# Variants of a minibinder against a Ruminococcus DUF6291 protein

The target was a DUF6291 domain-containing protein from Ruminococcus.

Target sequence: MKKPKGFFTYFHHSAMINHLTDEQAGRLYKALLRYGDEEIETDFEDDRTCALAFIVLKGEVDLNFERYAEACENRSKAAKEREAKKRKICKKA

Starting binder: SEAERQRAKRFVRRLIRIQMQIEREVKQAIIDLGVGPDERRKMMSIVDQIASQGIKNKREELRALN

In silico complex, binder last:
């Protein structure tokens, strides 16, 4: 199954992000990209705030993946139904 | 079609369950940090706000499918 090329961030995450310094936010962003692209989870060991933000936002990446997989399944189902209709029409001919 | 609508509803309900599980894991992580009561309350409030908005959005998706 193909994976998505990215993930969404949502405006309602701003309350959490605003508690981070710019350095923390930069490390978090890189960690999320690594997670989505390589399935690697960053260890924020000493930075408990970044670790919590990562767990929350990693969950959003997982939800993005679930939506992408559902969209792929819907397109595959639609393609199968079009092919079945073509075969039915040919049979009648 | 009704079958497509019901499948979409089941999918959105699954997303809600996943989001609730994530919220539980985050709250447990906050407890495990052992921070003071004031900091714990602030962290829990932020997690509640994010989870509540995510669930609210998904419930609106369910209502749109009725």
């Amino acid at each position: 199954m193909k994976k998505p090329k990215g993930f969404f961030t949502y405006f309602h995450h701003s309350a959490m992000i605003n508690h981070l310094t710019d350095e923390q936010a930069g490390r978090l962003y890189k960690a999320l990209l690594r997670y989505g692209d390589e399935e690697i989870e960053t260890d924020f060991e000493d930075d408990r705030t970044c670790a919590l933000a990562f767990i929350v936002l990693k969950g959003e990446v997982d939800l993005n993946f679930e939506r992408y997989a559902e969209a792929c399944e819907n397109r595959s189902k639609a393609a199968k139904e079009r092919e079945a209709k073509k075969r039915k029409i040919c049979k009648k001919a | 079609s009704e079958a497509e609508r019901q499948r979409a509803k089941r999918f959105v309900r699954r997303l809600i369950r996943i989001q609730m599980q994530i919220e539980r894991e985050v709250k447990q992580a906050i407890i495990d940090l052992g921070v003071g009561p004031d900091e714990r309350r602030k962290m829990m409030s932020i997690v509640d706000q994010i989870a509540s908005q995510g669930i609210k959005n998904k419930r609106e998706e369910l209502r749109a499918l009725n």

All structures and outcomes here were computed rather than measured, with binding predicted from a model's score for the interface.

## Lysine in place of Arg7, tyrosine in place of Phe11

With these two mutations, the binder was inferior by the score to its parent, the starting design. Arg7 had formed a salt bridge with target Glu70 and a hydrogen bond with Asn74, while Phe11 lay against target Glu66, Arg67 and Glu70. The candidate could not be placed reliably, and neither mutation could be blamed alone.

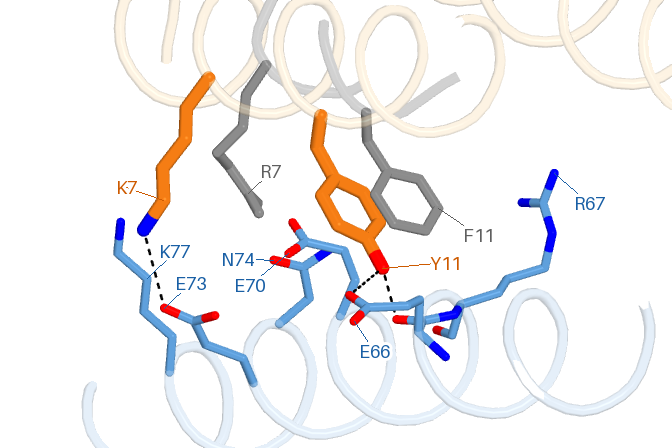
Lysine at 7 and tyrosine at 11 (orange; old side chains gray), with target residues including Glu66, Arg67, Glu70 and Asn74 (blue). Dashes in these pictures mark polar contacts in a single prediction; only those that persist from model to model count as bonds in the text.

## Histidine in place of Val26

This single mutation also scored as inferior. Binder Val26 had rested on target Val56, a pairing of small hydrophobic side chains. A larger, polar ring may have fitted poorly there, but no dependable pose emerged to confirm it.

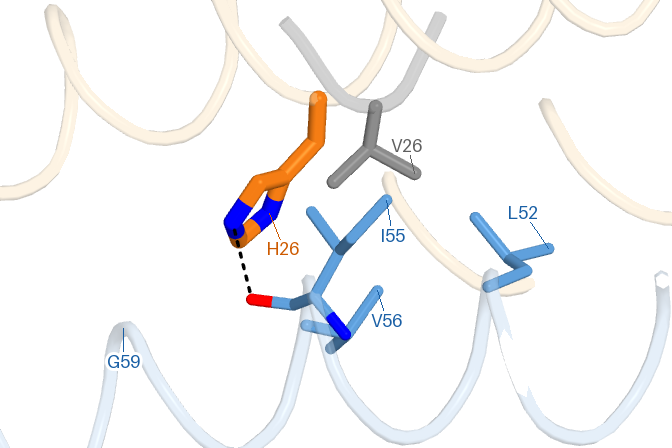
Histidine in place of Val26, near target Leu52, Ile55 and Val56.

## Isoleucine in place of Lys58, tyrosine in place of Glu61

By the score, this pair in the second helix was inferior. Both binder residues had faced target Arg67, Lys58 as a like charge and Glu61 as a salt-bridge partner. Losing the attraction perhaps outweighed relieving the repulsion, although the candidate's position was uncertain.

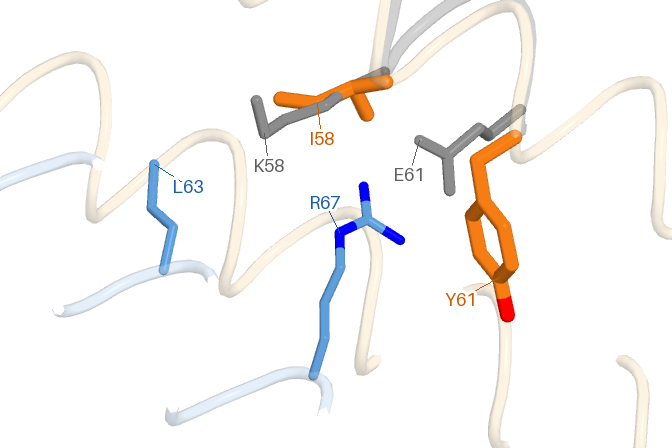
Isoleucine at 58 and tyrosine at 61, overlaid on the parent's pose beside target Leu63 and Arg67.

## Alanine in place of Ile46, histidine in place of Lys58

The candidate was inferior to the parent and had no trustworthy pose. Alanine would offer less hydrophobic surface to target Met16 and His19, which binder Ile46 had covered. That effect could not be separated from the histidine's near target Arg67.

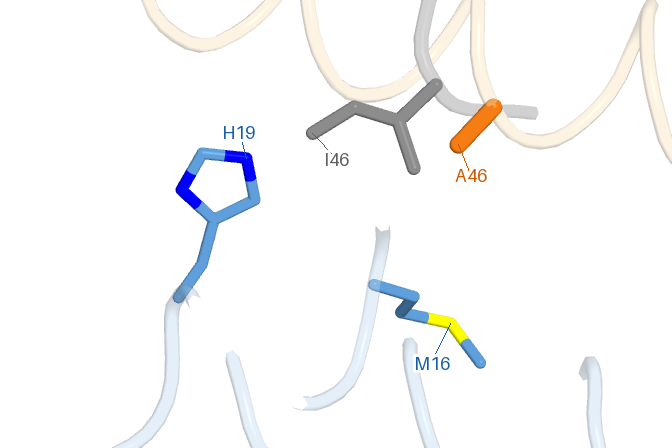
Alanine in place of Ile46, with target Met16 and His19.

## Serine, histidine, tyrosine and valine in place of Arg7, Arg14, Leu15 and Glu61

Together these mutations gave an inferior score. They removed the binder's salt-bridge partners for target Glu70, Glu66 and Arg67, and put a bulky ring where Leu15 had met target Leu63, Glu66 and Arg67. Lost charge pairing was a plausible cause, but the new contacts could not be read reliably.

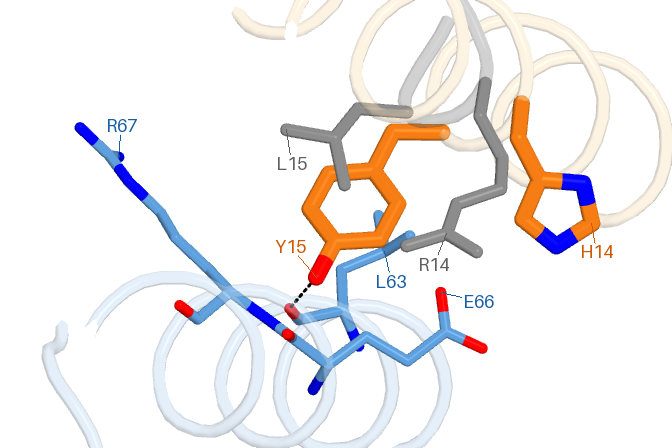
Histidine at 14 and tyrosine at 15, with target Leu63, Glu66 and Arg67.

## Arginine in place of Ile22

This candidate was far superior by the score and became the parent. In the binder's first helix, Ile22 had simply lain over target Gly59. Arginine kept that contact and reached target Asp62 with its positive tip, making a salt bridge that probably explained much of the gain. Elsewhere, binder Glu39 and Lys42 engaged target His19, while binder Leu15 left target Leu63.

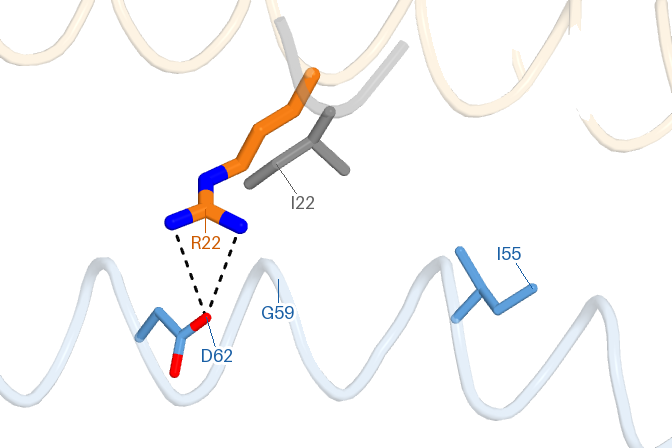
Arginine in place of Ile22, with target Ile55, Gly59 and Asp62.

## Leucine in place of Met43, phenylalanine in place of Val47

The pair proved superior by the score, and both mutations were carried forward. Leucine retained methionine's contact with target Leu52 but not with Met16. Phenylalanine settled against target Val56, which valine had only grazed, so fuller hydrophobic packing may have helped, though neither mutation was tested alone. Binder Gln19 lost its contacts with target Glu60 and Leu63.

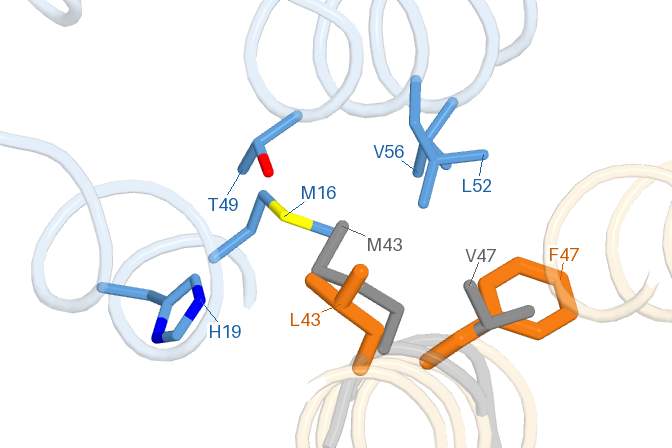
Leucine at 43 and phenylalanine at 47, with target Met16, Leu52 and Val56.

## Glutamine in place of Val26

The score rated this mutation inferior. Glutamine lay against target Val56 just as valine had, so the contacts did not explain the drop. One possible cost was holding a polar amide against a hydrophobic surface.

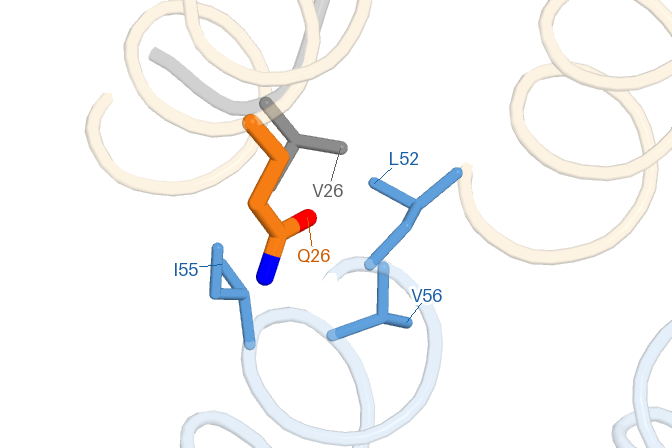
Glutamine in place of Val26, among target Leu52, Ile55 and Val56.

## Alanine in place of Gly54

This candidate scored about level with the parent, which was retained. Binder Gly54 had only brushed target His12, and alanine brushed both His12 and Glu60. The added methyl group seemed too peripheral to matter.

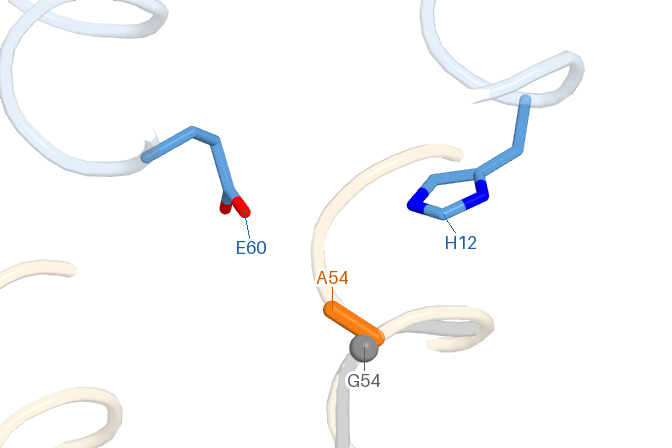
Alanine in place of Gly54, with target His12 and Glu60.

## Arginine in place of Glu61

The charge reversal was far inferior by the score. Binder Glu61 had paired with target Arg67, and the candidate had no reliable placement. An attraction had probably become a repulsion, a reading consistent with the earlier losses when this glutamate was replaced.

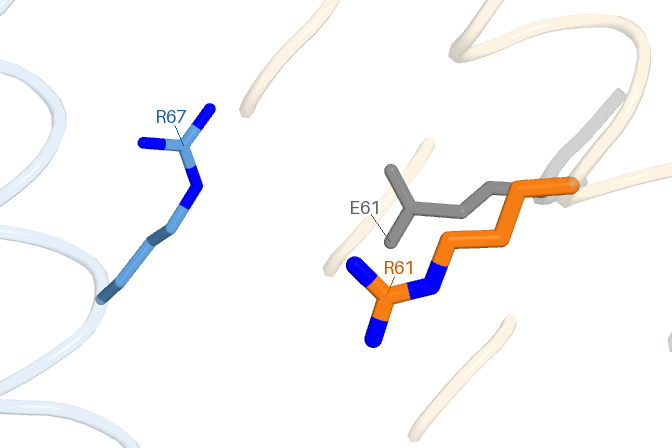
Arginine in place of Glu61, with target Arg67.

## Aspartate in place of Ile50, tyrosine in place of Glu61

These mutations gave a far inferior score. Binder Ile50 had covered target His12, His13 and Met16. Aspartate lost His12 and hydrogen-bonded to His13, but set a charge against hydrophobic Met16. Tyrosine gave up the salt bridge to target Arg67 and found no lasting partner. Either could have been costly.

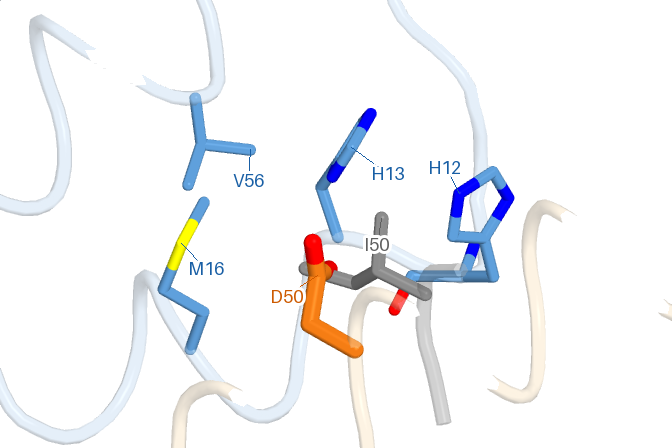
Aspartate in place of Ile50, with target His12, His13 and Met16.

## Histidine in place of Arg7, leucine in place of Ala29

Superior by the score, this candidate became the parent. Histidine traded arginine's links to target Glu70 and Asn74 for a hydrogen bond to Glu70, and removed a like charge near target Lys77. Leucine packed against target Ile55, whereas alanine had scarcely reached target Leu52. Added packing or eased repulsion could have helped, despite weaker contact of binder Ile18 and Val26 with the target.

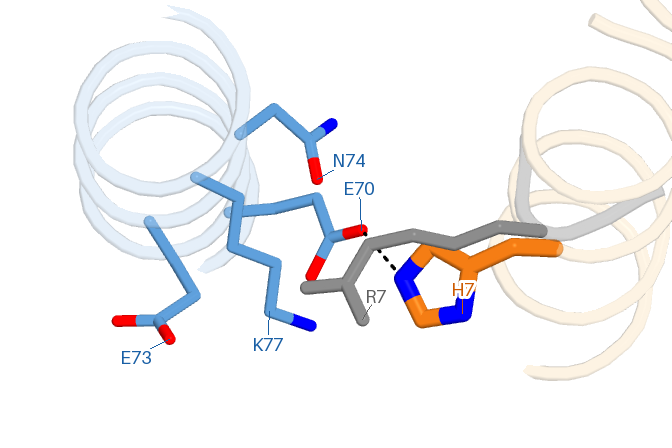
Histidine in place of Arg7, with target Glu70, Glu73, Asn74 and Lys77.

## Asparagine, methionine, threonine and glutamine in place of Glu39, Leu43, Gln53 and Lys58

This set was far inferior to the parent by the score. Binder Glu39 had hydrogen-bonded to target His19 and Thr49, whereas the shorter, neutral asparagine held neither. Methionine and threonine preserved contact with target Leu52 and His12, respectively, and glutamine removed a like charge near target Arg67. Position 39 was thus the likeliest cause, though it was not isolated.

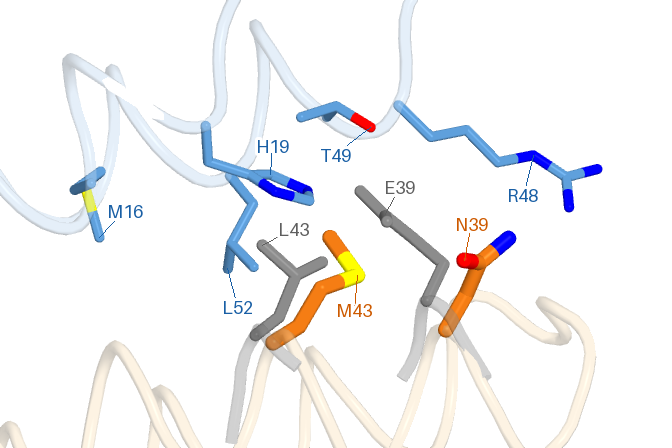
Asparagine at 39 and methionine at 43, with target His19, Thr49 and Leu52.

## Asparagine in place of Glu4, glutamine in place of Glu39

Replacing these two binder acids gave an inferior score. Asparagine removed a like charge near target Glu81 but made no stable contact. Glutamine kept the hydrogen bond to target His19 and lost the one to Thr49, again hinting that this site suited a carboxylate. Packing on target Arg48 and Leu52 also diminished.

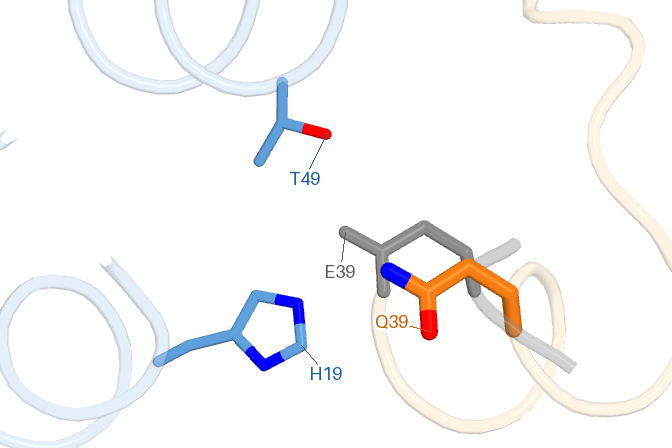
Glutamine in place of Glu39, with target His19 and Thr49.

## Asparagine in place of Gly34, tyrosine in place of Ile50

The candidate came out inferior by the score. Tyrosine kept isoleucine's partners and added target Val56 and Glu60, with a hydrogen bond to the latter. In the binder's loop, asparagine leaned on target Arg48, but the backbone hydrogen bonds from binder positions 33 and 34 to that arginine disappeared. Glycine permits unusual backbone angles, so a disturbed loop may have outweighed the added contacts.

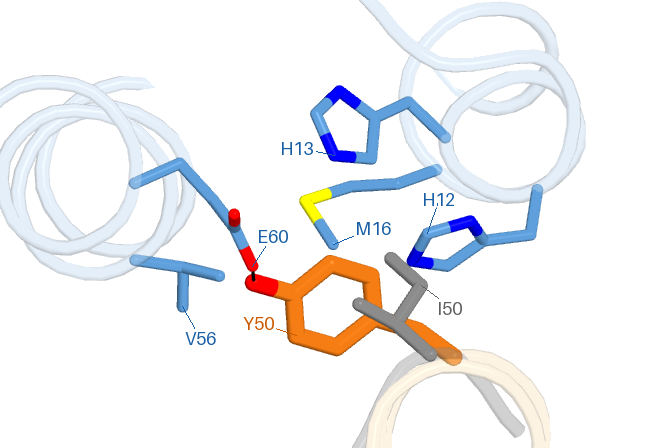
Tyrosine in place of Ile50, with target His12, His13, Met16, Val56 and Glu60.

## Arginine, glutamine, phenylalanine and valine in place of His7, Val26, Val35 and Phe47

This combination was superior by the score, and all four mutations were kept. Where histidine had only hydrogen-bonded to target Glu70, the restored Arg7 formed salt bridges with target Glu70 and Glu73 and a hydrogen bond with Asn74. Binder Phe35 extended the loop's packing from target Arg48 to Thr49 as well. Binder Gln26 met target Val56 more fully than the parent's valine, while Val47 largely withdrew from it.

No single mutation could take the credit. Glutamine at 26 had been inferior alone, so it was either offset here or better suited to its new surroundings.

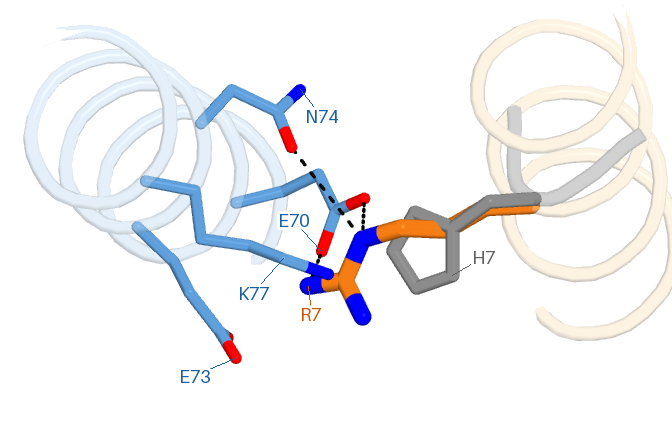
Arginine in place of His7, with target Glu70, Glu73, Asn74 and Lys77.

## The resulting design and the target's preferences

That last candidate was the best overall, far superior to the start by the score, and its interface was predicted with confidence.

Final binder: SEAERQRAKRFVRRLIRIQMQREREQKQLIIDLGFGPDERRKLMSIVDQIASQGIKNKREELRALN

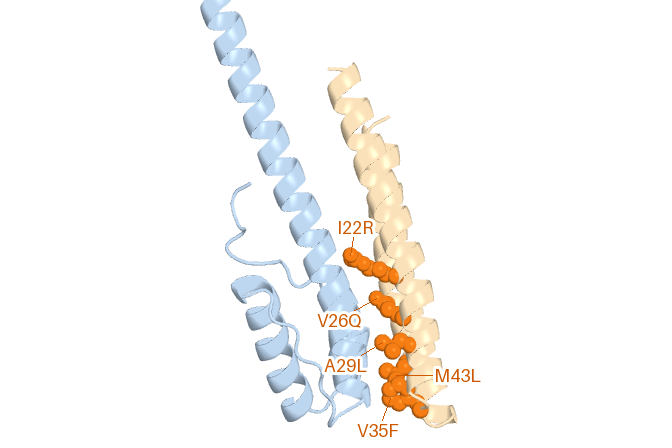
The final complex, with the target pale blue, the binder pale orange and side chains differing from the start as orange spheres.

The predictions favored complementary charges. The clearest cases were binder Arg22, reaching target Asp62, and binder Glu61, paired with target Arg67. Binder Arg7 and Arg14 also met target glutamates, although histidine was tolerated at 7. On evidence from combined mutations only, the predictions also favored glutamate at 39 for target His19 and Thr49, and glycine at 34 beside target Arg48.

Hydrophobic side chains carried much of the remaining modelled interface. Binder Leu29, Ile30 and Leu43 gathered around target Leu52, while binder Ile46 and Ile50 lay along the target helix bearing His13, Met16 and His19. Binder Phe11 and Phe35 rested on target Arg67 and Arg48, respectively.

The predictions argued against removing or reversing the charge at binder position 61 and against a polar residue at 26 as a lone mutation. Less directly, they disfavored neutral amides at 39, alanine at 46, and aspartate or tyrosine at 50.